The target was the bacterial RNA-binding protein KhpA.

Target sequence: MMEELVRHLVEPIVQHPEAVSIQTIEGEAAIMLELVVHPDDRERIADDKNKTLRSIRTILSAAAGRQAATLDLVEAHGHGAEE

Starting minibinder: RRRRRRGVVGFLEELVEVAEIQLEARRRRWSPATRRRGEARFAELERILRDFKRYARESDPAARRRWRALQVRLVRRLYDFFEFLFENQ

The two are predicted to dock like this:
């Protein structure tokens, strides 16, 4: 649910929706979401002091209710390769 | 067939419902000017959602283009609304 929420919020506003990737890390107390976008879109999302990212976080907080949820915009290094 | 589907229409409907709940939770604490702005922003969300849903069932190319434009507009207005909430707790 939280991954789909972020995906549906981000894909319509980026130039490269095919590059949108979200990794969900579920802990006991919180869900942590890591968002990767195309470098051009990353710059646009960071524009205006991360106002877009702050809005997504506010929506996540409202939709999550009592469950803690966080979102970070991360670099697309390694493609999740951790070997 | 709403039960089987988690399409973008149902998802955006839920977000507008969340926005309404957030408006209702806050508007009594707001000044009259702030309340008026919040209510106007929410009314815009509902209007765009209504148009978005109307075009979502049409397959003709012009209607599909308008549907996608409305999706972008609705998402942008959702961002604006929740930023407004953040600034006016």
């Amino acid at each position: 649910m939280m991954e789909e929420l972020v995906r549906h919020l981000v894909e319509p506003i980026v130039q490269h929706p095919e590059a949108v990737s979200i990794q969900t890390i579920e802990g006991e107390a919180a869900i942590m979401l890591e968002l990767v976008v195309h470098p051009d879109d990353r710059e646009r999302i960071a524009d205006d002091k991360n106002k877009t990212l702050r809005s997504i976080r506010t929506i996540l907080s409202a939709a999550a209710g009592r469950q803690a949820a966080t979102l970070d915009l991360v670099e697309a290094h390694g493609h999740g390769a951790e070997e | 067939r709403r039960r089987r589907r988690r399409g973008v229409v149902g998802f955006l409907e839920e977000l507008v419902e969340v926005a309404e709940i957030q408006l209702e939770a806050r508007r009594r604490r707001w000044s009259p000017a702030t309340r008026r702005r919040g209510e106007a922003r929410f009314a815009e969300l509902e209007r765009i959602l209504r148009d978005f849903k109307r075009y979502a069932r049409e397959s003709d190319p012009a209607a599909r283009r308008r549907w996608r434009a409305l999706q972008v507009r609705l998402v942008r207005r959702l961002y604006d609304f929740f930023e407004f909430l953040f600034e006016n707790q």

Every judgment of binding came from a predicted interface, so structures and outcomes alike were computed, not measured.

The first design changed V to A at position 75, in binder helix 3, where valine rested against target L9 and P12. The calculation strongly disfavored it relative to its parent, the starting sequence. The variant could not be placed reliably on the target, probably because alanine was too small to cover this hydrophobic patch.

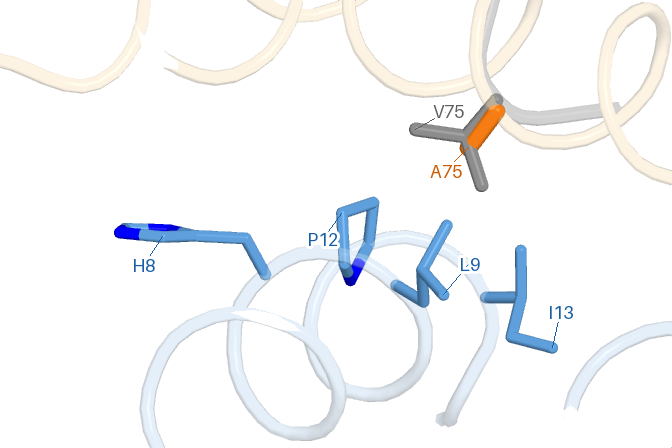
V to A at position 75, laid onto the parent's pose, with the old side chain gray, the new one orange and target H8, L9, P12 and I13 blue. In every panel, a dashed line is a polar contact in that particular model; the text goes by what most predictions agree on, which may be fewer bonds.

The next mutation was E to K at position 83 in helix 3, whose glutamate lay against target K51 and formed a salt bridge with target R54. This design was heavily disfavored and had no dependable binding mode. Reversing the charge likely turned attraction into repulsion beside these basic residues.

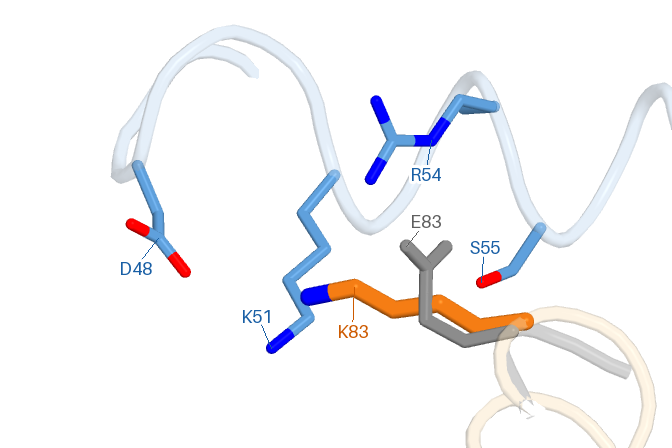
E to K at position 83, overlaid on the parent's pose, with target D48, K51, R54 and S55.

In helix 1, Q to V at position 22 replaced a glutamine that contacted target A62. The calculation disfavored the change by a wide margin, and no convincing complex emerged. Valine is shorter and less suited to a helix, which may have mattered, although the modest original contact did not explain so large an effect.

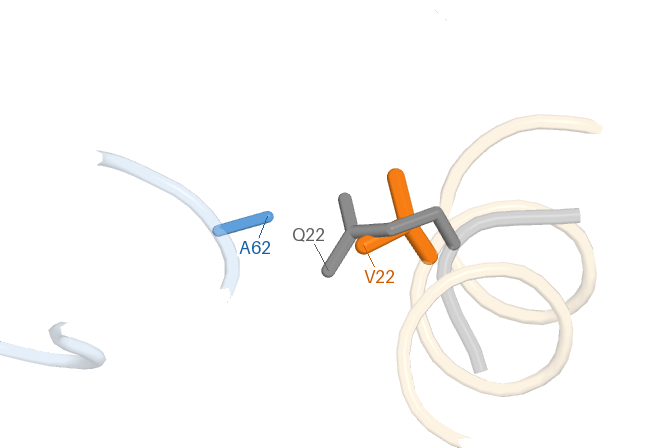
Q to V at position 22, beside target A62.

Another design combined R to H at position 6 with Q to M at position 22, both in helix 1. In the parent, R6 grazed target M1 and Q22 met target A62. The pair was disfavored. H6 made no lasting contact, and M22 only brushed target T58. Losing the A62 contact may have contributed, but the two mutations were not tested separately.

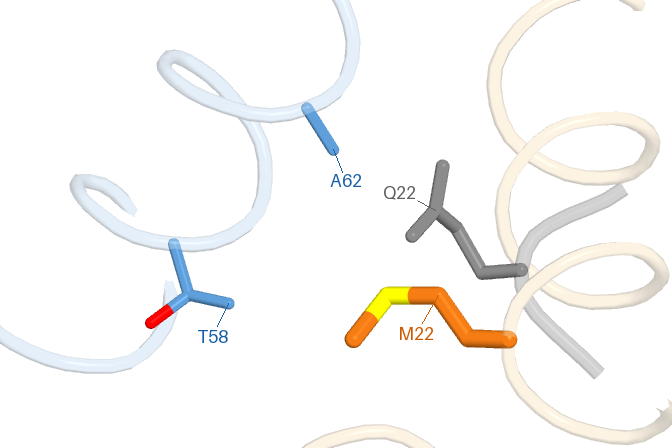
Q to M at position 22, with target T58 and A62.

E to F at position 14 in helix 1 was paired with Y to R at position 79 in helix 3. E14 scarcely reached target M1, whereas Y79 hydrogen-bonded to the backbone of target L9 and nestled among target L9, I13, S55, I56 and I59. The calculation strongly disfavored this design and gave it no reliable placement. Putting a charge into the tyrosine's largely nonpolar pocket was the likeliest cause, though a role for F14 could not be excluded.

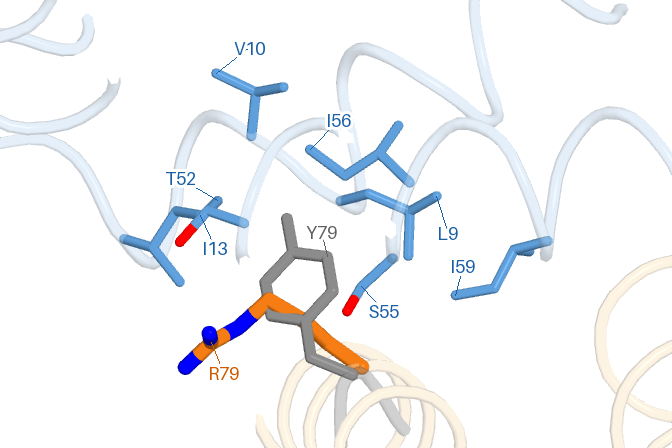
Y to R at position 79, with target L9, V10, I13, T52, S55, I56 and I59.

The mutation R to W at position 76 replaced a helix 3 arginine that leaned on target I13. It was favored by the calculation, and this design became the parent. W76 kept the I13 contact, binder V75 now reached I13 as well, and binder R5 gained a salt bridge with target E4. A broad aromatic ring plausibly suited the isoleucine better than a charged side chain had.

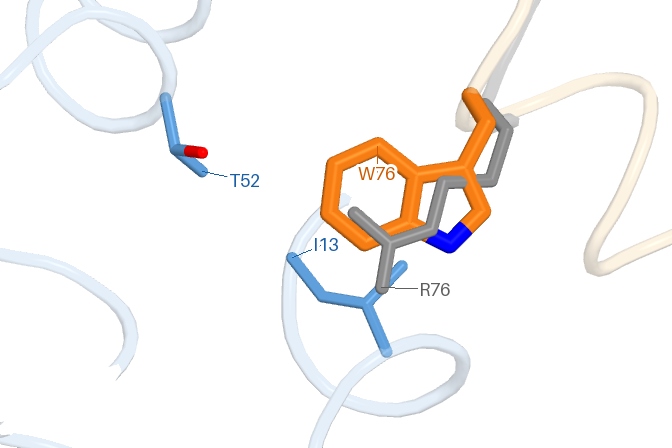
R to W at position 76, with target I13 and T52.

On that background, E to N at position 83 replaced the glutamate that touched target K51 and paired with target R54. The calculation favored the mutation, which was carried forward. N83 stayed against K51 and hydrogen-bonded to R54, while binder E87 took over the salt bridge to R54; the bridge from binder R5 to target E4 disappeared. A neutral amide may have let positions 83 and 87 share the arginine without crowding like charges together.

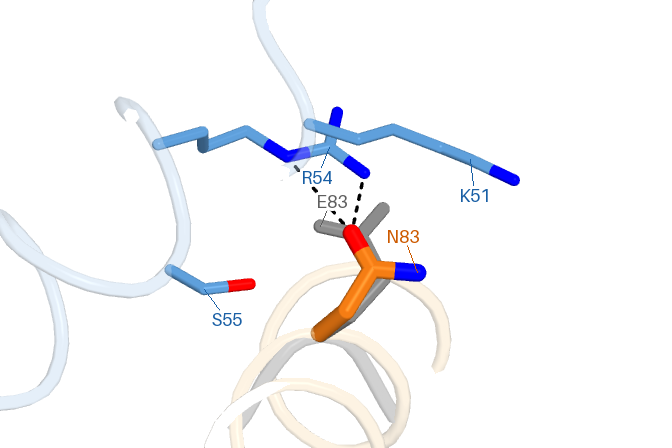
E to N at position 83, with target K51, R54 and S55.

Next came F to L at position 82 in helix 3, where the ring covered target T58 and I59. This design was sharply disfavored. L82 retained only I59, and although binder N83 gained a hydrogen bond to target S55, helix 1 lost the contacts of F11 with target E4 and of V18 and Q22 with target A62. The larger ring therefore seemed to help seat both helices.

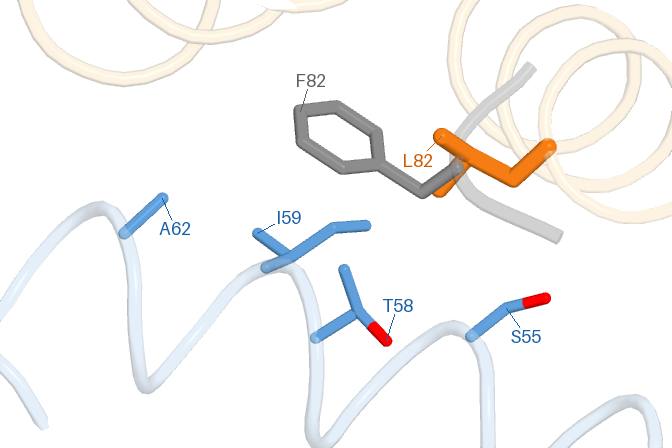
F to L at position 82, with target S55, T58, I59 and A62.

V to W at position 75 altered a residue that now touched target L9, P12 and I13. The calculation weighed heavily against it, and no trustworthy arrangement of the complex was found. Taken with the alanine result, this suggested a closely fitted site that accommodated valine but neither a much smaller nor a much larger side chain.

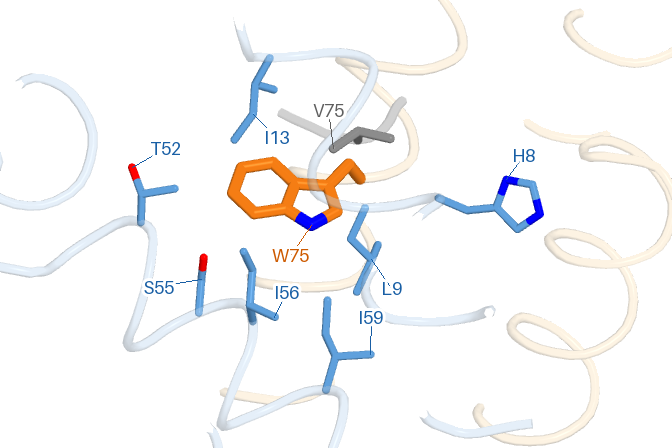
V to W at position 75, with target H8, L9, I13, T52, S55, I56 and I59.

The following design carried L to F at position 78, a helix 3 residue in glancing contact with target I59. It was neither favored nor disfavored, so the parent was retained. F78 remained just as marginal against I59, and binder L15 lost its contact with target L9. The position probably lay too far toward the rim for extra bulk to help.

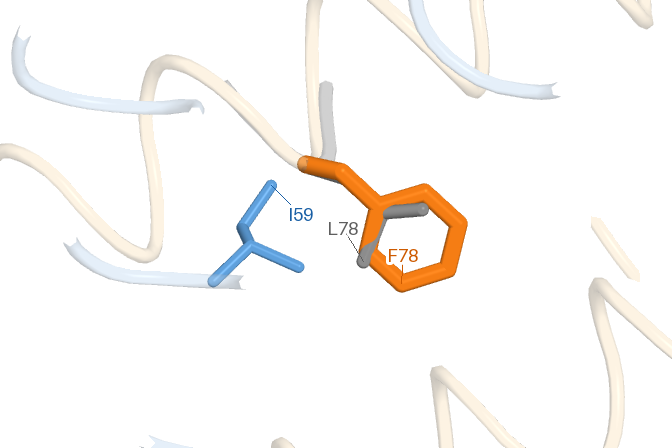
L to F at position 78, near target I59.

N to Y at position 83 exchanged the asparagine that contacted target K51 and hydrogen-bonded to target R54. The calculation had no clear preference, and asparagine stayed. Y83 lay against both K51 and R54, but the hydrogen bond and the salt bridge from binder E87 were gone. The added packing may have roughly offset the lost polar interactions.

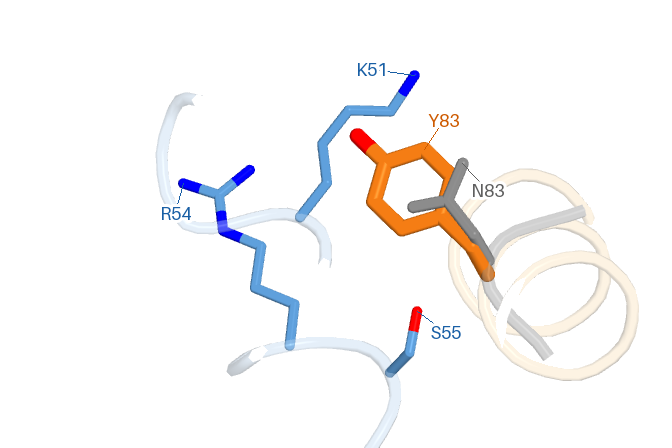
N to Y at position 83, with target K51, R54 and S55.

Near the end of helix 3, F to Y at position 86 added a hydroxyl to a ring resting on target R54. The outcome was essentially unchanged, and the mutation was not kept. Y86 met R54 as phenylalanine had, implying that the shared ring supplied the contact and the hydroxyl added little.

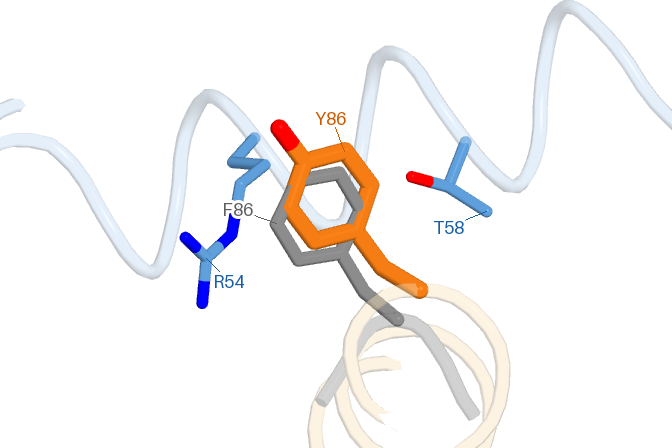
F to Y at position 86, with target R54 and T58.

L to K at position 15 in helix 1 was then combined with F to Y at position 86. L15 had sat among target L5, L9 and I59, and F86 against target R54. The combination was strongly disfavored by the calculation and yielded no well-defined complex. Because Y86 alone had been neutral, K15 was the probable cause, presumably by forcing a charge against a hydrophobic surface.

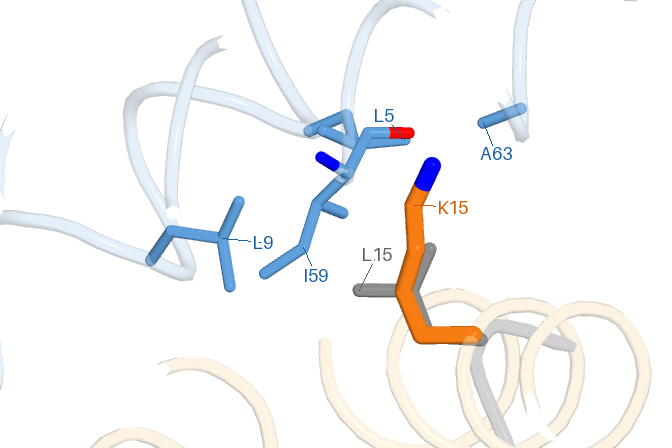
L to K at position 15, superimposed on the parent's pose, with target L5, L9, I59 and A63.

Two helix 1 mutations followed together, L to F at position 12 and V to L at position 18. L12 had no consistent contact with the target, while V18 touched target A62. The calculation favored this design, and it became the parent. F12 lightly brushed target H8, L18 spanned target A62 and A63, and binder L15 lost contact with target I59. Leucine's longer reach across the alanines was a plausible explanation, but neither mutation could be credited individually.

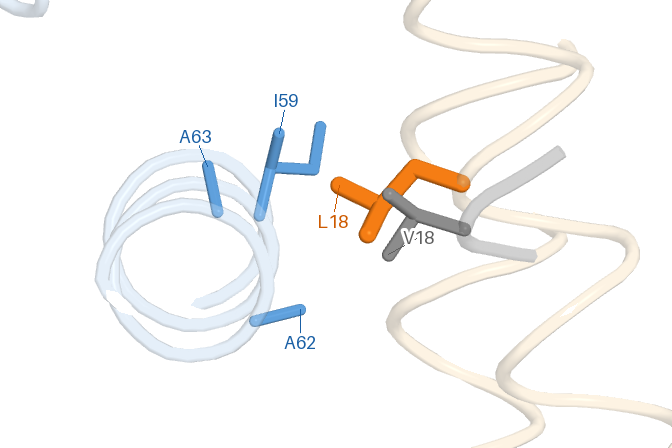
V to L at position 18, with target I59, A62 and A63.

Q to M at position 22 was next paired with E to S at position 87 in helix 3. Q22 had contacted target A62, and E87 had formed the salt bridge with target R54. The result was heavily disfavored. M22 still met A62, but S87 hardly reached R54. Loss of the charge pair likely hurt, although methionine could have shared the blame, since every design that replaced Q22 had been disfavored.

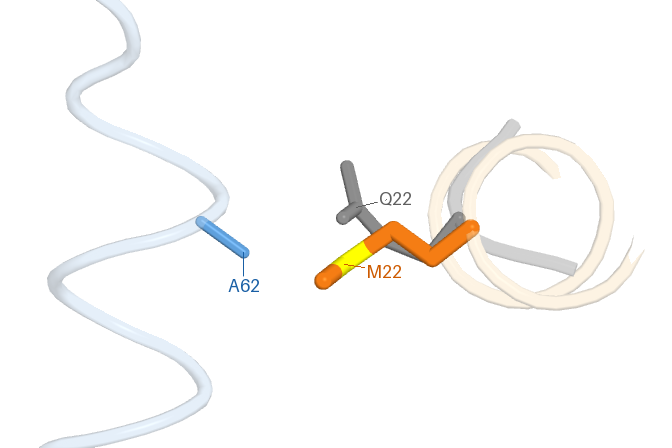
Q to M at position 22, beside target A62.

A further design joined V to T at position 8 in helix 1 with Q to R at position 71 in helix 3. V8 had rested on target H8, and Q71 on target P12. The calculation placed it about level with the parent, which was kept. Both contacts persisted, and T8 added a hydrogen bond to H8. These sites may have been exposed enough to accept polar groups, with the new bond merely replacing one to water.

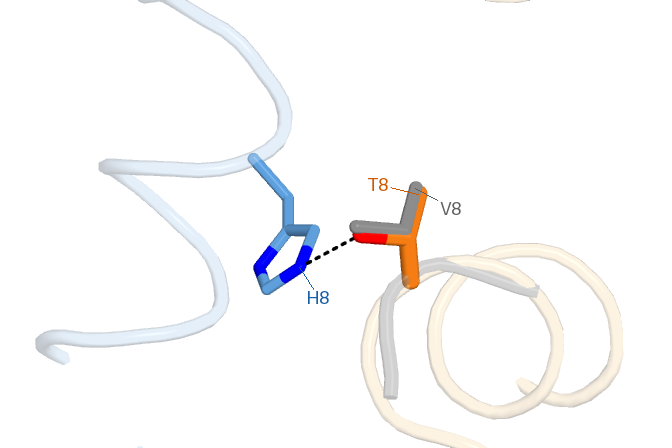
V to T at position 8, beside target H8.

The best design overall carried L to F at position 12, V to L at position 18, R to W at position 76 and E to N at position 83. It was strongly favored over the starting minibinder, and its interface was predicted with confidence.

Final sequence: RRRRRRGVVGFFEELVELAEIQLEARRRRWSPATRRRGEARFAELERILRDFKRYARESDPAARRRWRALQVRLVWRLYDFFNFLFENQ

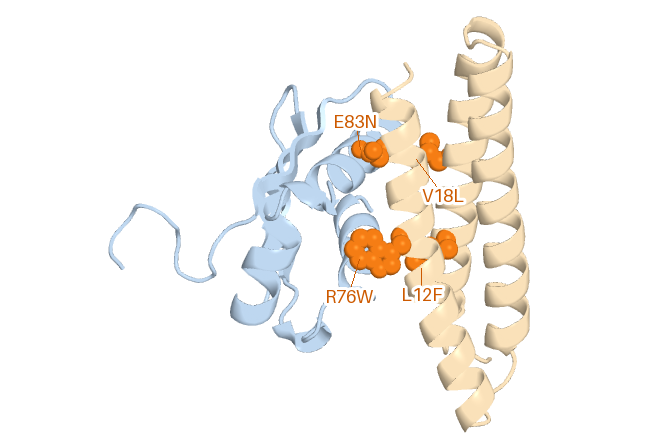
The whole final complex, with the target pale blue, the binder pale orange and side chains that differ from the start shown as orange spheres.

Overall, the predictions favored a binder that covered the target's hydrophobic face with closely fitted side chains from helices 1 and 3. At the center, binder Y79 lay among target L9, I13, T52, S55, I56 and I59, hydrogen-bonding to the L9 backbone and, through its own backbone, to S55. Around it, the preferred binder residues were a compact valine at 75, a tryptophan at 76 against target I13, and a phenylalanine at 82 over target T58 and I59. Helix 1 contributed F11 against target E4 and H8, nonpolar L15 against target L5 and L9, and Q22 against target A62. Binder L18 covered target A62 and A63, though it was tested only alongside F12.

Beside target K51 and R54, the predictions favored an uncharged asparagine or tyrosine at binder position 83, with asparagine accompanied by a glutamate at 87, and accepted either phenylalanine or tyrosine at 86. Binder positions 8, 71 and 78 tolerated the mutations tried without benefit. For predicted binding, the changes to avoid were a much smaller or larger residue at 75, leucine in place of the ring at 82, valine and possibly methionine at 22, and a positive charge at 83 or, most likely, at 15 and 79.